# Weighing substitutions in a minibinder against a Listeria VRR-NUC protein

The target is a VRR-NUC domain-containing protein from Listeria.

Target sequence: MKENDIENYLIREVKKRKGVCLKWVSPGNSGVPDRIVMNQKADFFIELKKPGEEPSPLQKFWIRKLTDLNKLVFVIDSKEGVDVFIRDVFSR

Starting binder sequence: SEEEEKAERESATAETFFNNMLTRLQIKLQAADSQEEKEKVYKEFLKKHPEIREIFKKLTKKNKKEFLKLYVKVIKRFFPDASDADIAAYFLSQ

Modelled complex:
């Protein structure tokens, strides 16, 4: 399964639940998470990876930095990971 | 070496697992309406996920230190009266 397939699945599942899933591009700040998912409760930063692939050192820096700032960050490398995320974030 | 490469892969997988578990816990704690509910949610989450400690053992020594420091900082936001040492000890004892 390619990363793009997982990303498209995330986008579709978020849209079904009336959330937004926006690509995050920060010029000059390589390695920021790929997407920000938003709903009425919170904002979620999503790092998308191919199955079994781990974040790069620069991506790990941003994940740790954002977590230190009390931001909610997920690393997702599968459709199952998307399902867990959706259940935790949109189920209630 | 092959063993070193395997250990690095297992540690990297464990880091992703810990990041995601911490974020899932944050979500549940943020949703709790009272300190009593936060305490209940926290205890239940750690009980429900005994694999957290087993996977923590797979982290490199450097990553154990870094993760535990981040974990304590995040948890303390929800339990500001708890000391850093108490939060760490509770996690390690689960």
């Amino acid at each position: 399964m390619k990363e793009n397939d997982i990303e498209n699945y995330l986008i579709r599942e978020v849209k079904k639940r009336k959330g937004v899933c926006l690509k995050w591009v920060s010029p000059g700040n390589s390695g920021v998470p790929d997407r920000i998912v938003m709903n009425q409760k919170a904002d979620f930063f999503i790092e998308l990876k191919k199955p079994g692939e781990e974040p790069s050192p620069l991506q790990k820096f941003w994940i740790r930095k954002l977590t230190d700032l009390n931001k909610l960050v997920f690393v997702i490398d599968s459709k199952e990971g998307v399902d867990v995320f959706i259940r935790d974030v949109f189920s209630r | 070496s092959e063993e070193e490469e395997k250990a690095e892969r297992e540690s990297a997988t464990a880091e992703t697992f810990f990041n995601n578990m911490l974020t899932r816990l944050q979500i549940k704690l943020q949703a709790a309406d009272s300190q009593e509910e936060k305490e209940k949610v926290y205890k239940e989450f750690l009980k429900k996920h005994p694999e957290i400690r087993e996977i923590f053992k797979k982290l490199t020594k450097k990553n154990k230190k870094e993760f535990l420091k981040l974990y304590v900082k995040v948890i303390k936001r929800f339990f500001p009266d708890a000391s850093d040492a108490d939060i760490a000890a509770y996690f390690l004892s689960q």

All structures and binding outcomes here are computed, and none has been measured.

## Trial 1: Thr13Lys

Thr13, on the binder's first helix, only grazes the target's Glu54. With lysine here, predicted binding is about the same, so the starting design remains the incumbent, the best so far. The lysine rests against Glu54 without forming a salt bridge, while binder Asn19 loses its hydrogen bond to the target backbone.

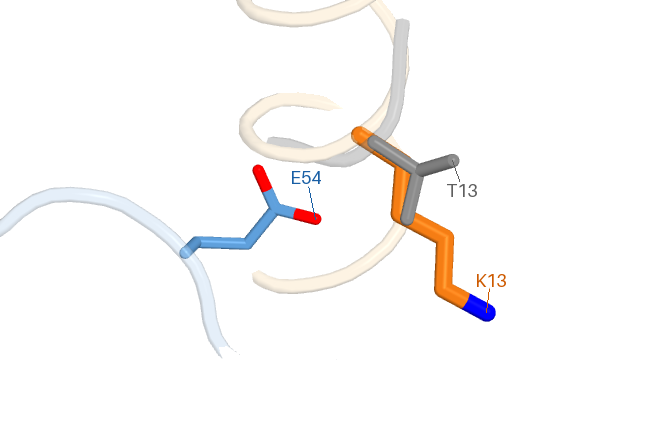
Thr13Lys beside target Glu54, with the old side chain in gray, the new one in orange and the target in blue. Dashes in these pictures mark polar contacts in a single prediction; the text follows the consensus of the predictions, so the two can differ.

## Trial 2: Asn19Leu

Binder Asn19, also on helix 1, hydrogen bonds to the backbone of target Val73. The leucine variant scores level with the incumbent and is set aside. It trades that bond for a nonpolar contact with target Ile63, and the two may be of similar worth.

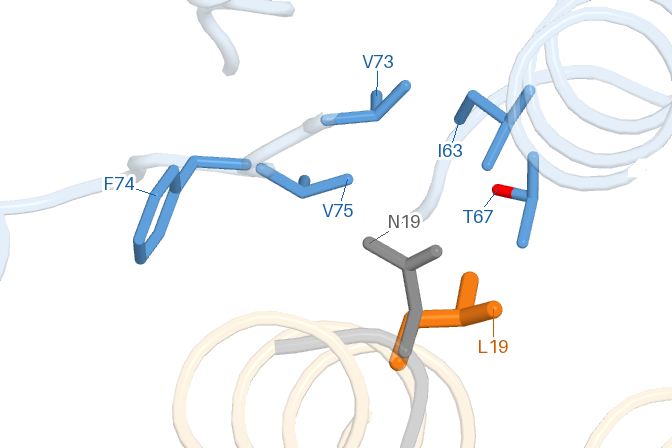
Asn19Leu with target Ile63, Thr67 and Val73.

## Trial 3: Thr23Gln

Thr23 on helix 1 lies against the target strand at Leu72, Val73 and Phe74, and hydrogen bonds to the Val73 backbone. Computed binding goes down with glutamine, so threonine stays. Glutamine keeps the backbone bond and adds one to target Thr67, but leaves Leu72. The longer side chain probably fits this close approach less well.

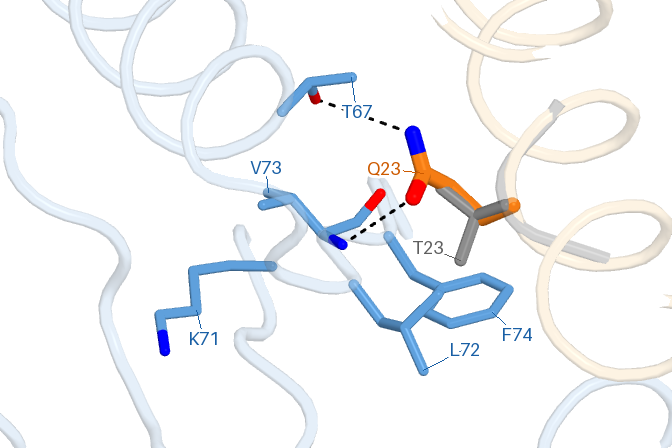
Thr23Gln with target Thr67, Leu72, Val73 and Phe74.

## Trial 4: Ile27Ser

One turn along, binder Ile27 covers a hydrophobic patch formed by target Phe44, Leu72 and Phe74. Serine is predicted to destabilize the complex and is dropped. It reaches only Leu72, and uncovering both aromatic rings likely costs more than a new salt bridge between binder Lys28 and target Asp88 returns.

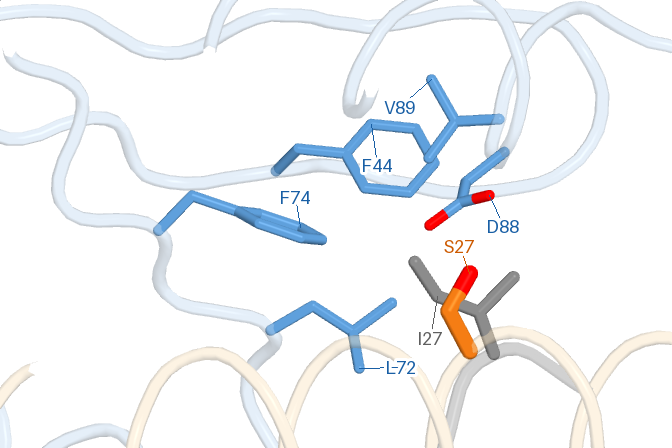
Ile27Ser facing target Phe44, Leu72 and Phe74.

## Trial 5: Ile27Val

The same isoleucine, on the same patch, now becomes valine. Predicted affinity holds steady, and Ile27 is retained. Valine loses target Phe44 but keeps Leu72 and Phe74 and picks up Val89. Taken with serine, this suggests that nonpolar coverage matters more than the exact side chain.

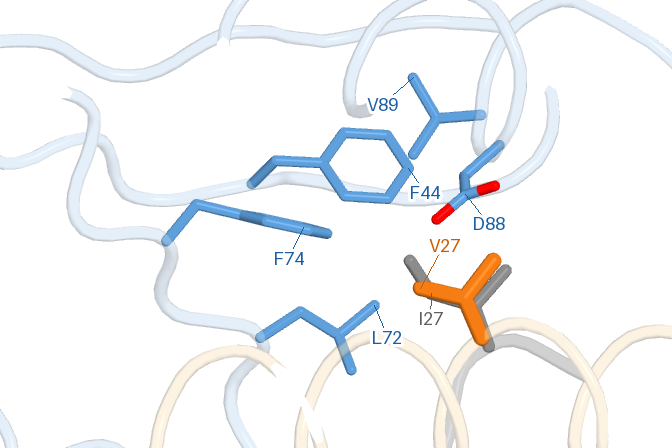
Ile27Val among target Phe44, Leu72, Phe74 and Val89.

## Trial 6: Asn19Gln

Binder Asn19, bonded to the target's Val73 backbone, is lengthened by one methylene. Predicted binding is stronger, and Asn19Gln is carried forward. Glutamine keeps the backbone bond, adds a hydrogen bond to target Thr67 and touches Ile63. Its reach seems to let it combine what asparagine and leucine each offer separately.

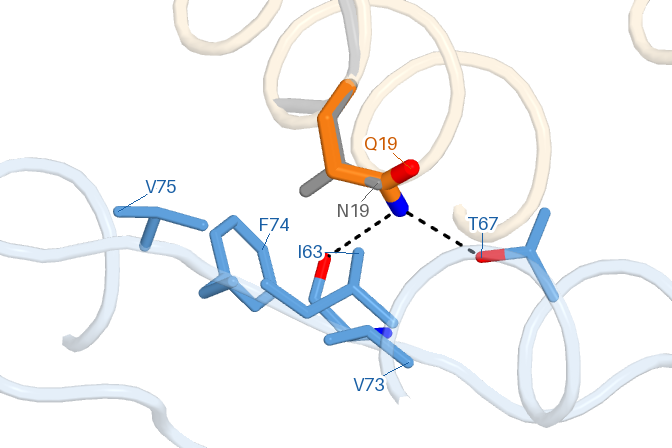
Asn19Gln with target Ile63, Thr67 and Val73.

## Trial 7: Asn20Trp

Next door, binder Asn20 sits against target Val75 and hydrogen bonds to its backbone. With tryptophan, the design scores far below the incumbent and is discarded. The backbone bond survives, and the side chain spreads over target Phe74, Val75, Gly81, Val84 and Phe85. However, binder Gln19 loses its bond to Val73, and binder Arg24 comes off Phe74. The bulky ring may be unseating the helix despite all the surface it covers.

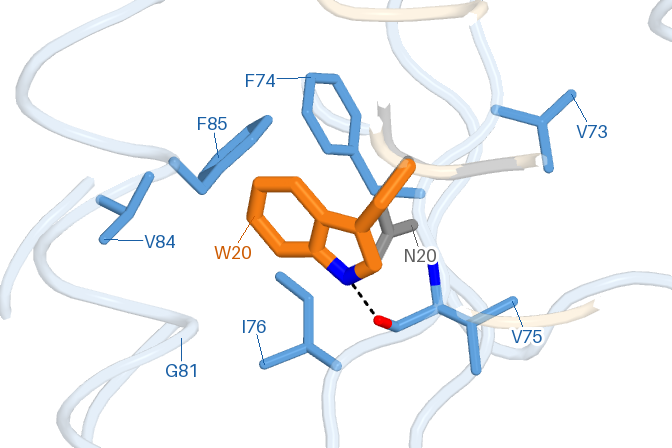
Asn20Trp with target Phe74, Val75, Gly81, Val84 and Phe85.

## Trial 8: Leu70Lys

Leu70, on the binder's fourth helix, leans on target Thr67 and Asp68. Predicted affinity decreases with lysine, so leucine stays. Lysine touches only Thr67 and makes no salt bridge with Asp68. Over on helix 1, Glu15 loses its salt bridge to target Arg64, and Thr13 and Thr16 lose their hydrogen bonds to target Glu54. Leucine may therefore help position the whole binder.

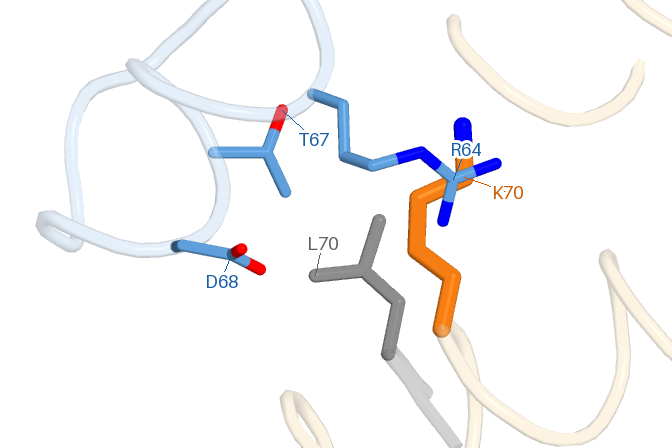
Leu70Lys near target Arg64, Thr67 and Asp68.

## Trial 9: Arg77Lys

Arg77 on helix 4 contacts target Asn70 and hydrogen bonds to the backbone of target Asp68. Lysine leaves computed binding essentially unchanged and is not adopted. It preserves both contacts and adds a hydrogen bond to Asn70, so either long, basic donor appears to serve.

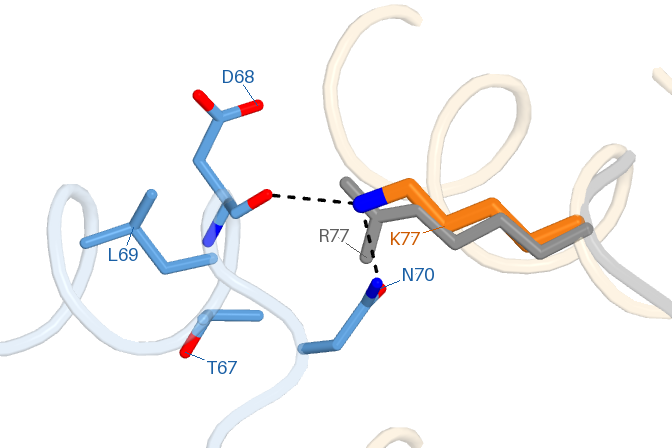
Arg77Lys beside target Asp68 and Asn70.

## Trial 10: Leu22His

Leu22 on helix 1 makes only glancing contact with target Thr67. The histidine variant scores alongside the incumbent, which stands. Histidine engages Thr67 just as faintly, suggesting that this position contributes little to the interface.

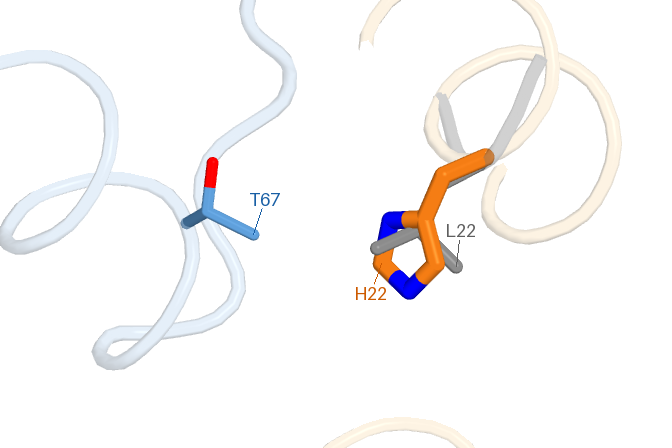
Leu22His near target Thr67.

## Trial 11: Ala12Arg

Binder Ala12 touches Glu54 in a target loop. Arginine makes no real difference to predicted affinity, and alanine remains. The new side chain also touches Glu54, but no salt bridge forms, which may be why the opposite charge earns nothing.

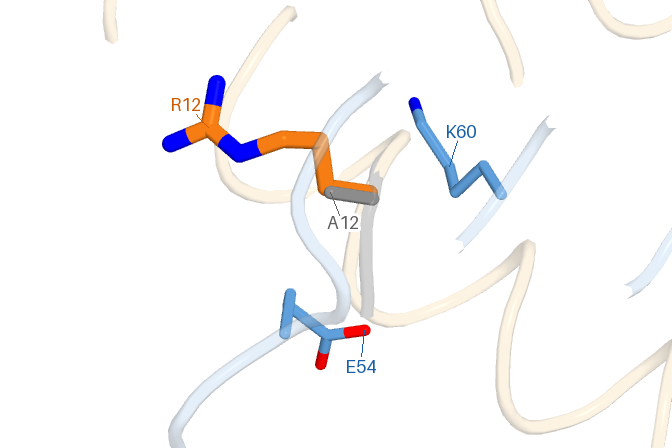
Ala12Arg with target Glu54 and Lys60.

## Trial 12: Thr23Tyr

Tyrosine replaces binder Thr23, which lies along target residues 72 to 74 and bonds to the Val73 backbone. Predicted binding is weaker, and the substitution is dropped. The ring adds contacts with target Phe44 and Phe85, but the backbone bond disappears and binder Arg24 and Ile27 both lose Phe74. Since glutamine also lowers computed binding while keeping that bond, excess size is the likelier common cause.

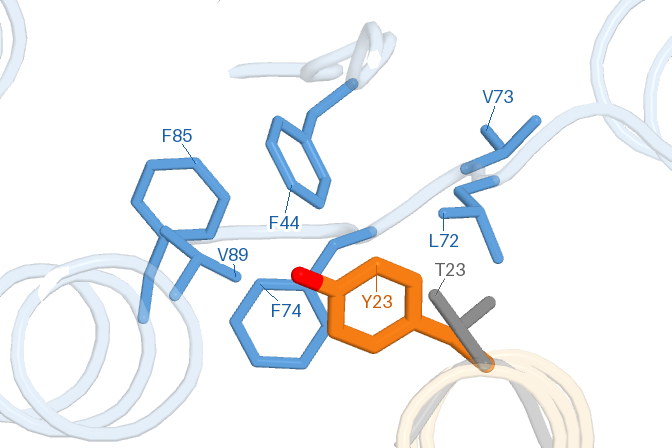
Thr23Tyr with target Phe44, Leu72, Val73, Phe74 and Phe85.

## Trial 13: Ala12Gln

Binder Ala12, resting on target Glu54, is changed to glutamine. Computed binding hardly moves, and the incumbent is kept. Glutamine leaves Glu54 and merely brushes target Asp77. Together with arginine, it points to a tolerant position at the rim.

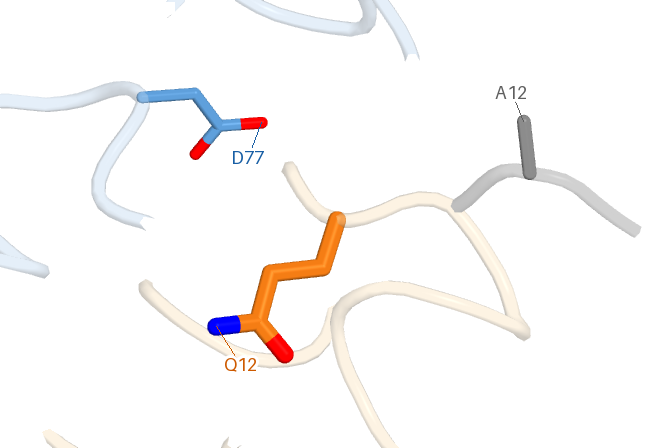
Ala12Gln near target Asp77, with the previous binder superimposed on the new pose.

## Trial 14: Thr13Lys

In the incumbent, which now carries Gln19, Thr13 hydrogen bonds to target Glu54. Replacing it with lysine increases predicted affinity, and the substitution is kept. Lysine gives up the hydrogen bond and only skims Glu54, so the contacts do not explain the gain. The same substitution is neutral in trial 1, so its effect may depend on the surrounding design.

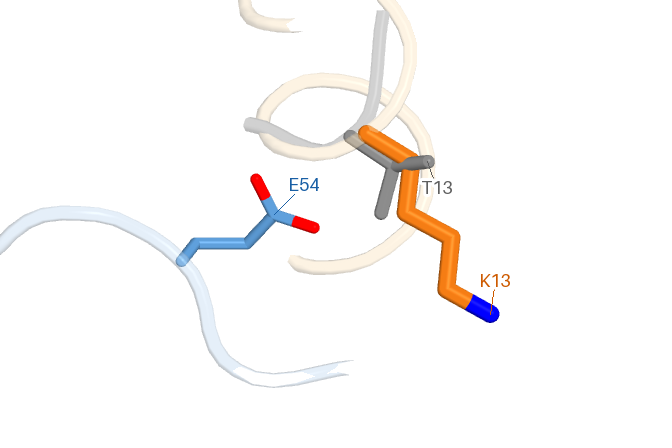
Thr13Lys next to target Glu54.

## Trial 15: Gln30Arg

Gln30 on helix 1 scarcely reaches target Asn70 and Leu72. Computed binding goes up with arginine, which joins the incumbent. Arg30 hydrogen bonds to the Asn70 backbone and lies against Leu72, probably because it pairs a long aliphatic stem with a donor tip. On helix 4, Glu66 also settles against target Arg64, and Arg77 gains a bond to the backbone of target Thr67.

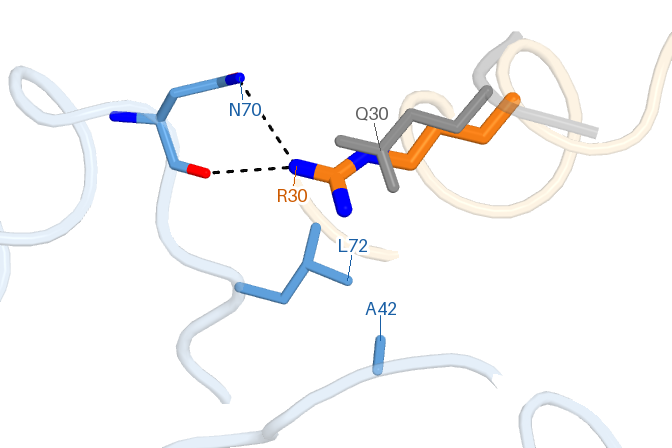
Gln30Arg with target Ala42, Asn70 and Leu72.

## Trial 16: Arg24Thr

Binder Arg24 lies across target Phe74 and Val84 and forms a salt bridge with Asp88. Predicted binding is much the same with threonine, so arginine stays. Threonine replaces those contacts with a hydrogen bond to Asp88, suggesting that neither the charge nor the long stem is essential.

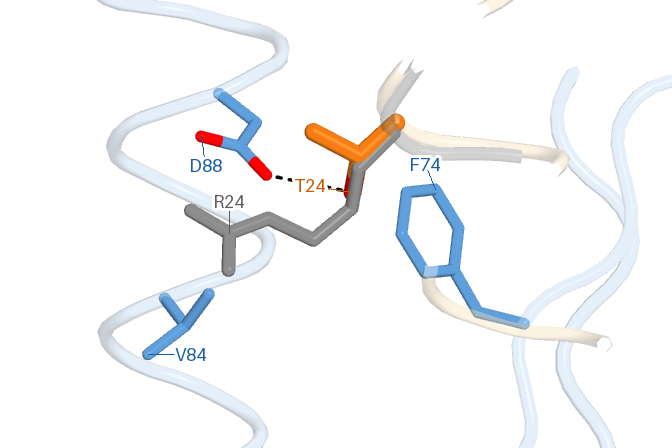
Arg24Thr with target Phe74, Val84 and Asp88.

## The resulting design

The best design overall carries Thr13Lys, Asn19Gln and Gln30Arg. It scores far above the start, and its interface is predicted with confidence.

Final binder sequence: SEEEEKAERESAKAETFFQNMLTRLQIKLRAADSQEEKEKVYKEFLKKHPEIREIFKKLTKKNKKEFLKLYVKVIKRFFPDASDADIAAYFLSQ

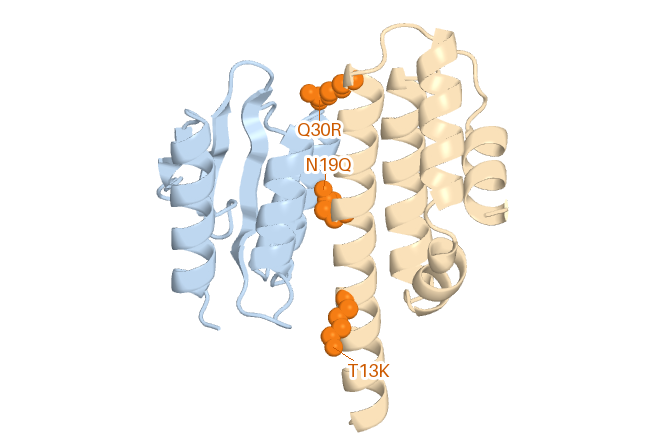
The final complex, with the target in pale blue, the binder in pale orange and the side chains changed by Thr13Lys, Asn19Gln and Gln30Arg as orange spheres.

## What this target wants from a binder

The predictions favor a helix laid along the target strand from Leu72 to Val75, with polar side chains bonding to the exposed backbone. On the binder, that means glutamine at 19, long enough to reach target Ile63 and Thr67 too, and compact residues at 20 and 23, here asparagine and threonine. Position 27 does best with a branched hydrophobe, isoleucine or valine, over target Leu72 and Phe74. Arginine at 30 extends the backbone bonding to target Asn70.

On binder helix 4, the models prefer leucine to lysine at 70 and accept arginine or lysine at 77. Salt bridges link binder Glu15 to target Lys60 and Arg64, binder Glu66 to Arg64, and binder Lys73 to Asp68, though no trial tests them directly. Binder positions 12, 22 and 24 tolerate the substitutions tried, and lysine at 13 is favored in the design carrying Gln19, for unclear reasons.

The predictions argue against larger side chains at binder positions 20 and 23, above all tryptophan at 20, and against a small polar residue at 27. They also give no assurance that a positive charge placed near a target acid will form a salt bridge.